# Mutating a Minibinder Against the Imeberivirus Coat Protein

Target, Imeberivirus coat protein: MAAITNVTVKKADGTTDIVYTAIQPASGDGQYAVWRQEDTSVPSAFRPTLKMKTSDNGPKTARKPHLEYSYPYTYTDSTTGLKMQAHVVLASSDFLVPTQVPDAVIAEAVHQFTNLLVNTAVRDSIKAGITPT

Starting minibinder, 76 residues: GDDDEDDDEGDEEVRFMRREYMKANPARGRMVRNNYLEAIETVKSNGGSEEDYEEVRDYFKKMWRLLYEAYVAAQQ

Modelled complex:
Amino acid sequence: MAAITNVTVKKADGTTDIVYTAIQPASGDGQYAVWRQEDTSVPSAFRPTLKMKTSDNGPKTARKPHLEYSYPYTYTDSTTGLKMQAHVVLASSDFLVPTQVPDAVIAEAVHQFTNLLVNTAVRDSIKAGITPT
Amino acid sequence: GDDDEDDDEGDEEVRFMRREYMKANPARGRMVRNNYLEAIETVKSNGGSEEDYEEVRDYFKKMWRLLYEAYVAAQQ
Repeated sequence: MAAITNVTVKKADGTTDIVYTAIQPASGDGQYAVWRQEDTSVPSAFRPTLKMKTSDNGPKTARKPHLEYSYPYTYTDSTTGLKMQAHVVLASSDFLVPTQVPDAVIAEAVHQFTNLLVNTAVRDSIKAGITPT
Repeated sequence: GDDDEDDDEGDEEVRFMRREYMKANPARGRMVRNNYLEAIETVKSNGGSEEDYEEVRDYFKKMWRLLYEAYVAAQQ
């Protein structure tokens, strides 16, 4: 069982590190683990956040990891000089991982899916809000 | 009940500033209040501690004070 740790990713520039700090481990099955990008200029509610939980499906034949990600867009209010949240970019992922699938096959499937998500064509389609036709 | 909103709970001066500002600037006042309520709901959704709630309350108390002070200054 792995303890929660900070996660480092790159900004869109591909070079600058951004740390998502481990805020809360999952307290049990079906409970959320939480990571958050820290920014002391705003309340934690205005910071990008990743949440993850895992549970069994109904018949207990598969594990179901679920991830939620939020990226708030903030602007500086000219009257107060304080940041305000205008909009939120949201993403989520749902997995179904059958217990009868060998570990090596699960690993290959997860790696291929995450590699597809970072593929330039797929990522550009998401950013543009347009599915290839 | 709106006088007991969480963003100015226990701070009578800030409550006065919020009420006066919202009376004069109802659309913007509602926008700020809605932003506060969304922030509180986000803390709750993330399983936040009492410190996270206090952080939001303090942030918005500062927001109301600055809005009110700017409004008063503009009346000069």

The site combines strand residues of the target, including Asp77 and Leu82 through Gln85, with loop residues at Ser41 through Arg47, Thr79 and Thr80. The binder meets it with helices 2 and 3. All structures and binding effects described here are computed predictions, not laboratory measurements.

Each mutant is built from, and compared with, the best design so far, called the template. Mutations are always in the binder.

## 1. Val43Thr

Val43Thr is expected to enhance affinity and becomes the template. This helix 2 position only grazes target Ala45, before and after. Threonine keeps valine's branched shape while adding a hydroxyl, and binder Ala39 now rests against target Phe46. A small shift in packing may explain the gain.

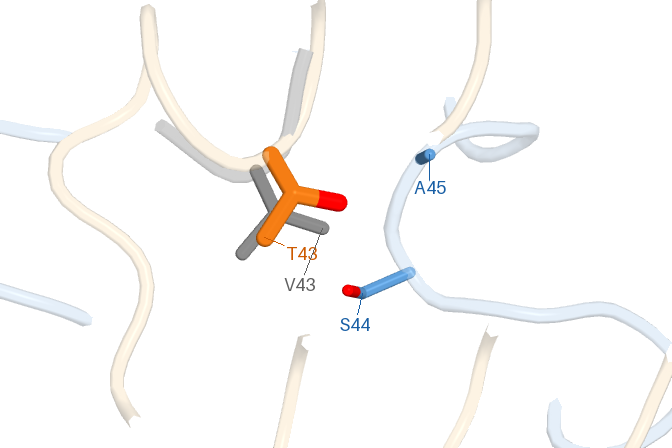
Val43Thr near target Ser44 and Ala45, with the old side chain gray, the new one orange and target residues blue. Throughout, dashed lines are the polar contacts of just the one model drawn; the discussion ignores those that don't recur across predictions.

## 2. Asn35Tyr/Thr42Ala/Met63Ile

Lower affinity is predicted for Asn35Tyr/Thr42Ala/Met63Ile, so the template stays. Tyr35 spreads across target Tyr75, Met84, Gln85 and Ala86 but lacks asparagine's hydrogen bond to the Gln85 backbone. Ala42 draws back from target Ala45, and Ile63 keeps target Met84 while losing Thr80 and Leu82. Any of these losses could outweigh the added aromatic surface.

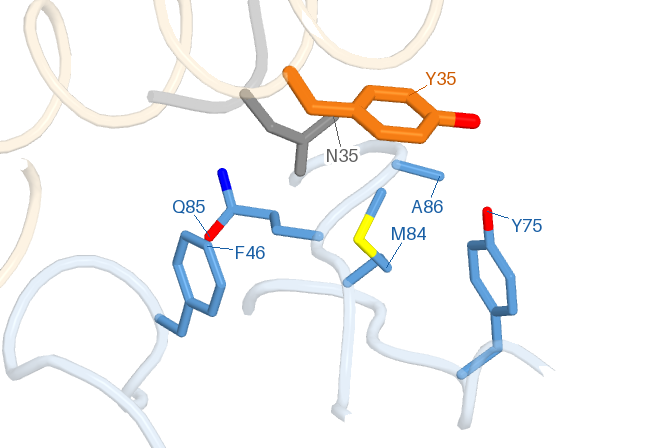
Asn35Tyr with target Phe46, Tyr75, Met84, Gln85 and Ala86.

## 3. Met31Leu/Glu55Lys

Met31Leu/Glu55Lys is expected to reduce affinity and is dropped. Leu31 touches target Met84 as methionine did. On helix 3, however, Lys55 gives up glutamate's salt bridge with target Arg47, hydrogen bond to the Ser44 backbone and contact with Pro43. Reversing the charge opposite an arginine is the likelier cause.

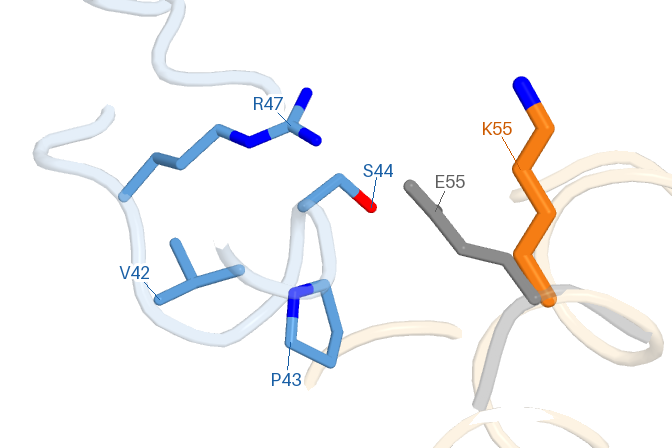
Glu55Lys with target Val42, Pro43, Ser44 and Arg47.

## 4. Arg28Lys

With Arg28Lys, predicted affinity rises, and the mutation is carried forward. Lysine on helix 2 preserves the salt bridge with target Asp77 but loses arginine's hydrogen bond to Thr79. That bond appears dispensable, although the contacts do not show why lysine does better.

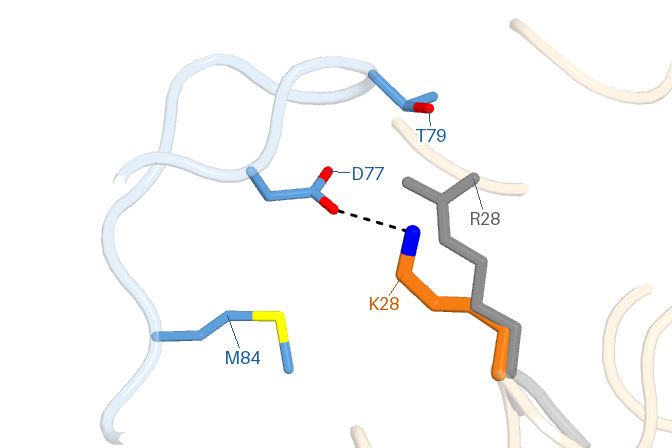
Arg28Lys with target Asp77, Thr79 and Met84.

## 5. Met63Phe/Glu69Ala

Met63Phe/Glu69Ala is expected to leave affinity about the same and is not adopted. The ring of Phe63 covers methionine's target partners, Thr80, Leu82 and Met84, and also reaches Asp77. Position 69 makes no lasting contact in either form. The ring seems to fit, but the pair offers no net benefit.

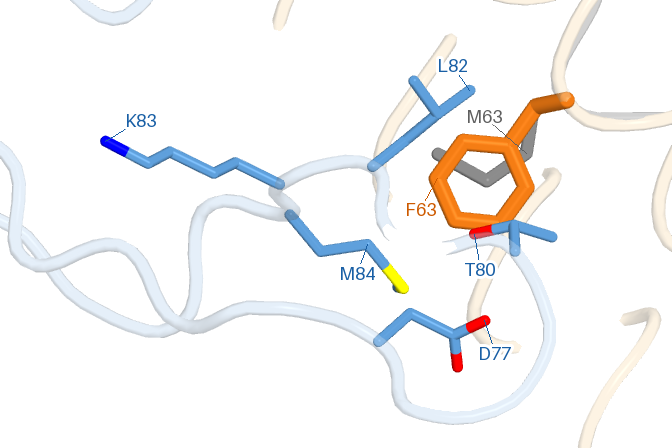
Met63Phe with target Asp77, Thr80, Leu82, Lys83 and Met84.

## 6. Tyr59Asp

Tyr59Asp is expected to reduce affinity sharply and is discarded. From helix 3, tyrosine spans target Pro43 and Leu82 and hydrogen-bonds to the Lys83 backbone. Aspartate retains only Pro43. It is probably too short to link these parts of the site, and its charge is a poor match for their nonpolar surfaces.

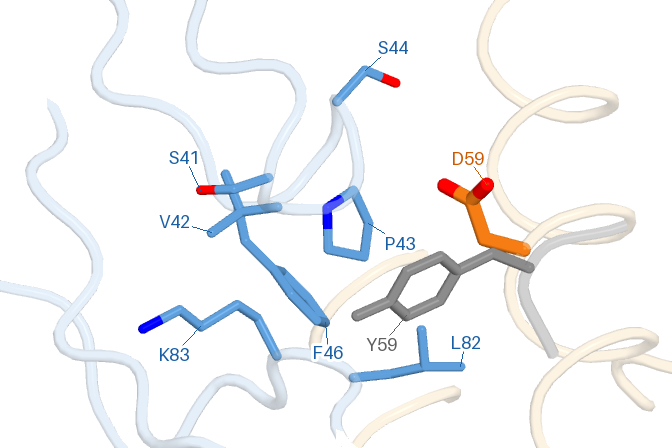
Tyr59Asp with target Ser41 through Ser44, Phe46, Leu82 and Lys83.

## 7. Val14Ala/Asp52Glu/Met63Phe

An enhancement of affinity is expected from Val14Ala/Asp52Glu/Met63Phe, which becomes the template. Position 14, on helix 1, stays off the interface. Asp52 merely brushed target Ser44, whereas the longer glutamate forms a salt bridge with target Arg36. Phe63 again adds contact with target Asp77. Because Phe63 brought no net gain in mutant 5, the salt bridge is an attractive explanation, but no mutant isolates it.

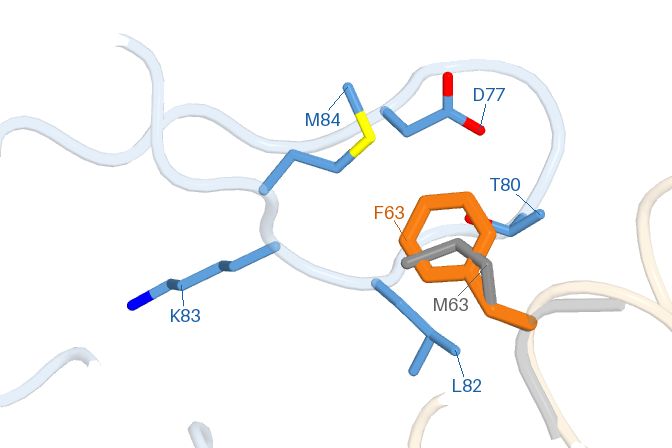
Met63Phe with target Asp77, Thr80, Leu82, Lys83 and Met84.

## 8. Glu38Ala/Tyr59Leu/Leu66Val

Predicted affinity falls steeply with Glu38Ala/Tyr59Leu/Leu66Val, and the template is retained. Ala38 cannot make glutamate's hydrogen bond to target Gln85, and the shorter Val66 keeps target Thr80 but loses Leu82. Leu59, like Asp59, touches only target Pro43. Hydrophobicity alone thus seems unable to replace tyrosine's reach and hydroxyl, though all three mutations may contribute.

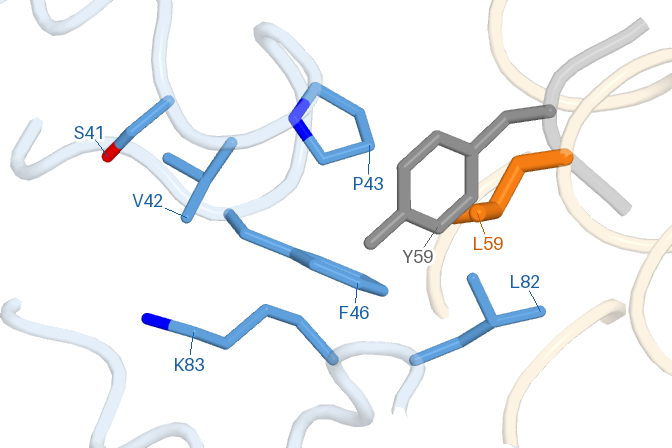
Tyr59Leu with target Ser41, Val42, Pro43, Phe46, Leu82 and Lys83.

## 9. Lys44Arg

Little change in affinity is expected from Lys44Arg, which is not kept. Neither side chain engages the target from this helix 2 position, and the positive charge is conserved.

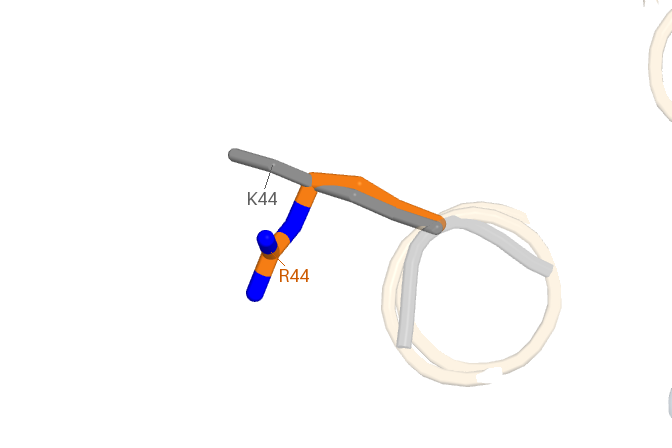
Lys44Arg, with no target residue close enough to be drawn.

## 10. Lys28Ser/Glu55Asp

Lys28Ser/Glu55Asp is expected to reduce affinity, leaving the template in place. Ser28 loses the salt bridge with target Asp77. Asp55 remains negative yet loses target Arg47, Ser44 and Pro43. Either loss could be responsible, and position 55 suggests that a matching charge needs enough length to reach its partner.

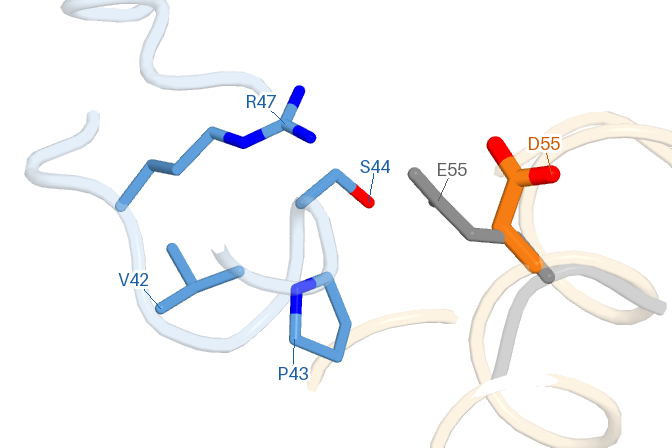
Glu55Asp with target Val42, Pro43, Ser44 and Arg47.

## 11. Glu38Phe/Glu52Arg/Lys62Ala

For Glu38Phe/Glu52Arg/Lys62Ala, the prediction is reduced affinity, and the mutant is set aside. Phe38 exchanges a hydrogen bond to target Gln85 for nonpolar contact with Gln85 and Val88. Arg52 replaces a salt bridge with a like charge beside target Arg36. Ala62 scarcely reaches target Leu82, against which lysine lay, and binder Val32 leaves target Met84. Repulsion and lost packing plausibly act together.

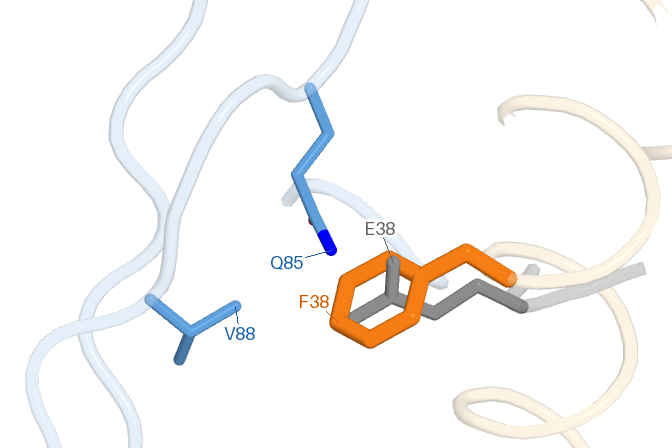
Glu38Phe with target Gln85 and Val88.

## 12. Ser45Asp/Val56Ala

Ser45Asp/Val56Ala is expected to enhance affinity and takes over as template. Asp45 keeps the hydrogen bond from its backbone to target Lys51 but loses the one from serine's side chain. Position 56 skims target Pro43 in both forms. Elsewhere, binder Glu52 gains a hydrogen bond to target Ser44, while binder Glu55 leaves Pro43. A negative charge near Lys51 may help, but no salt bridge appears and the cause remains uncertain.

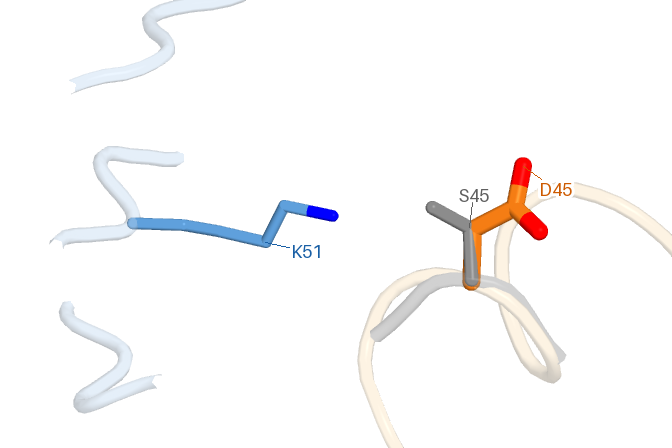
Ser45Asp with target Lys51.

## 13. Lys28Arg/Thr43Asp/Lys62Arg

A large reduction in affinity is expected for Lys28Arg/Thr43Asp/Lys62Arg, so none is retained. Arg28 regains the hydrogen bond to target Thr79, Asp43 bonds to target Ser44 and the Ala45 backbone, and Arg62 maintains contact with target Leu82. Meanwhile, binder Glu38 and Glu52 lose their hydrogen bonds to target Gln85 and Ser44. Arg28 reverses a favorable mutation, but the contacts do not fully explain the size of the drop. New hydrogen bonds may fail to repay the cost of stripping water from charged groups.

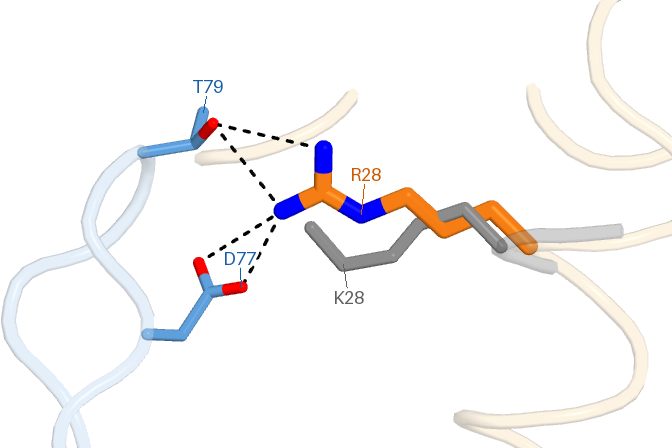
Lys28Arg with target Asp77 and Thr79.

## 14. Tyr59Asp

On the current template, Tyr59Asp is again expected to reduce affinity greatly and is rejected. Aspartate now holds none of tyrosine's target partners. Binder Phe60 also loses target Phe46, and binder Glu52 its bond to target Ser44. New hydrogen bonds, from binder Tyr36 and Asn46 to the target's Lys83 backbone and Lys51 respectively, do not compensate. Tyr59 may therefore help position its neighbors too.

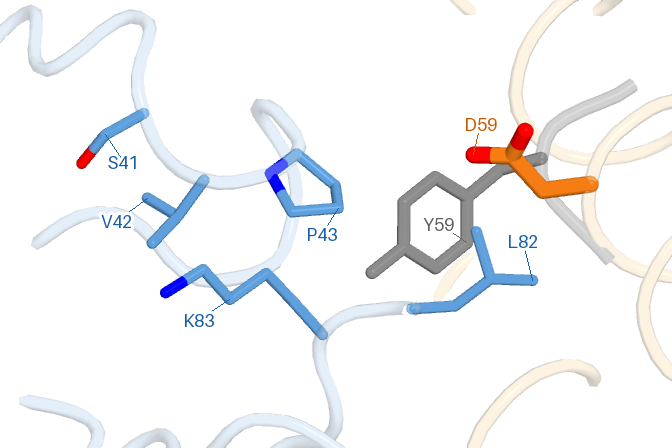
Tyr59Asp with target Ser41, Val42, Pro43, Leu82 and Lys83.

## 15. Glu38Asp/Ala39Gly

Glu38Asp/Ala39Gly lowers predicted affinity and is not carried forward. The shorter Asp38 loses the hydrogen bond to target Gln85. Without alanine's methyl group, Gly39 only grazes target Ala45 and Phe46. Glycine also tends to destabilize helices, which may add to the cost.

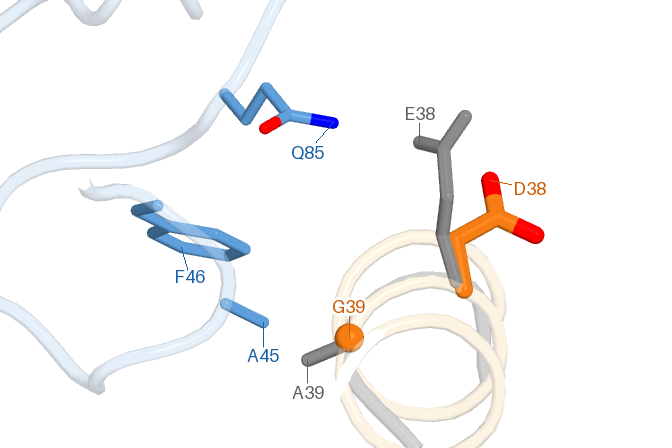
Glu38Asp/Ala39Gly with target Ala45, Phe46 and Gln85.

## 16. Glu52Pro/Phe63His

Glu52Pro/Phe63His is expected to reduce affinity severely, and the template stands. Pro52 loses both target Arg36 and Ser44. His63 still lies against target Thr80, Leu82 and Met84 and adds hydrogen bonds to Thr80 and the Lys83 backbone, but loses Asp77. Binder Glu55 gains a bond to target Ser44 as binder Glu38 loses Gln85. The missing salt bridge, proline's backbone constraint and a polar ring in a largely nonpolar patch are all possible causes.

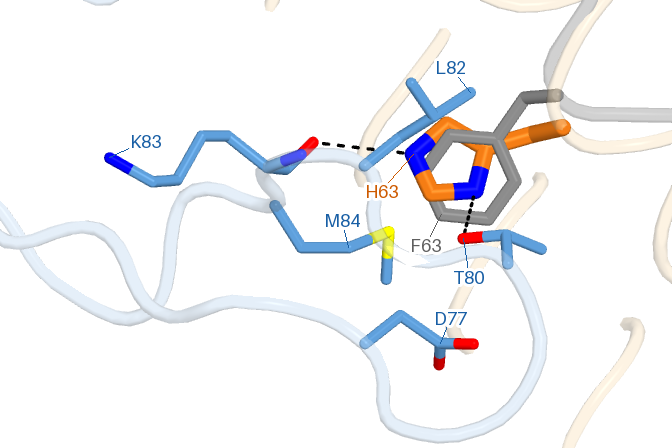
Phe63His with target Asp77, Thr80, Leu82, Lys83 and Met84.

## 17. Asn35Arg/Glu52Asp/Phe63Ile

Much weaker binding is predicted for Asn35Arg/Glu52Asp/Phe63Ile, which is discarded. Arg35 keeps target Met84 and the Gln85 backbone bond but loses Phe46. Asp52 still pairs with target Arg36, without the bond to Ser44, and Ile63 loses target Asp77 and Thr80. Binder Phe60 gains target Met84, but binder Met31, Glu38 and Ala39 lose their contacts, suggesting that helix 2 sits less snugly.

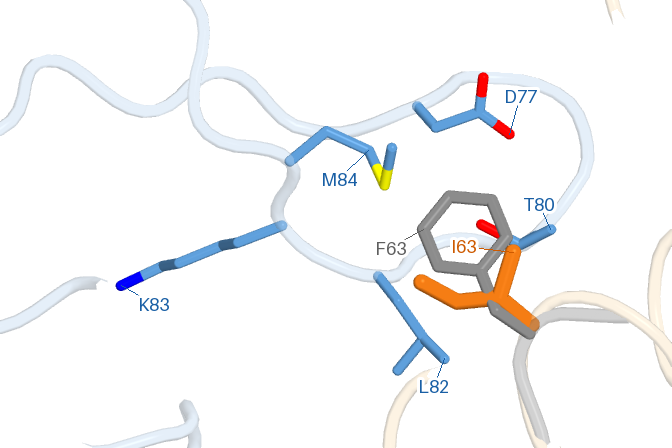
Phe63Ile with target Asp77, Thr80, Leu82, Lys83 and Met84.

## 18. Asn35Tyr

By itself, Asn35Tyr is expected to reduce affinity substantially and is not adopted. Tyrosine touches target Met84 and Gln85 and this time preserves the bond to the Gln85 backbone, but it loses Phe46. Together with mutants 2 and 17, this suggests that bulky side chains fit poorly where the compact asparagine sits.

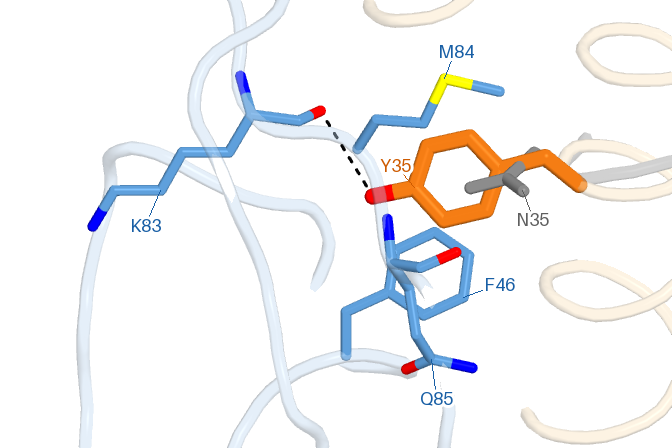
Asn35Tyr with target Phe46, Lys83, Met84 and Gln85.

## What this target wants from a binder

The best design is mutant 12, carrying Val14Ala/Arg28Lys/Val43Thr/Ser45Asp/Asp52Glu/Val56Ala/Met63Phe. Its interface is modelled with confidence, and its predicted affinity is far above that of the starting design.

Final sequence: GDDDEDDDEGDEEARFMRREYMKANPAKGRMVRNNYLEAIETTKDNGGSEEEYEEARDYFKKFWRLLYEAYVAAQQ

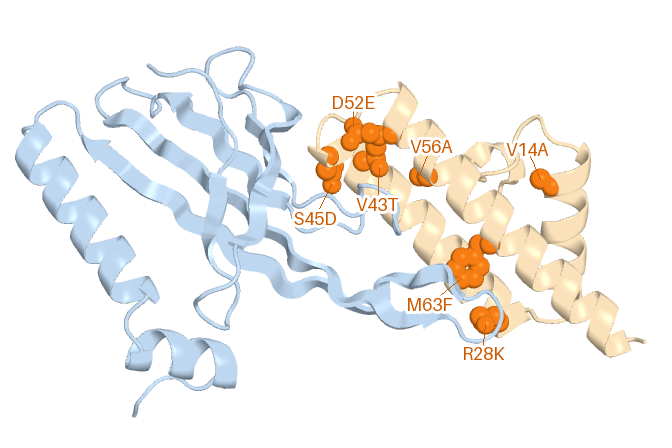
The final complex, with the target pale blue, the binder pale orange and side chains that differ from the start as orange spheres.

The predictions favor a largely nonpolar center covering target Pro43, Phe46, Leu82 and Met84. The clearest preferences are for tyrosine at binder position 59, which spans the site and bonds to the target's Lys83 backbone, and compact asparagine at 35, which bonds to its Gln85 backbone. Position 63 accommodates phenylalanine or methionine. Binder Met31, Val32, Ala39, Thr42, Phe60, Lys62, Leu66 and Leu67 complete the packing, though none is tested alone.

Around this center, the predictions favor complementary side chains of sufficient length: binder Lys28 opposite target Asp77, and binder Glu52, Glu55 and Glu38 opposite target Arg36, Arg47 and Gln85. At the edge, they favor threonine over valine at binder position 43 and accept aspartate at 45.

They disfavor bulk at binder position 35 and shorter residues at 59. On the weaker evidence of combined mutations, they also disfavor positive charge facing the target's arginines, shortened glutamates, glycine at 39, proline at 52, and isoleucine or histidine at 63. Extra hydrogen bonds offer no assurance of higher predicted affinity, especially when existing contacts are lost along the way.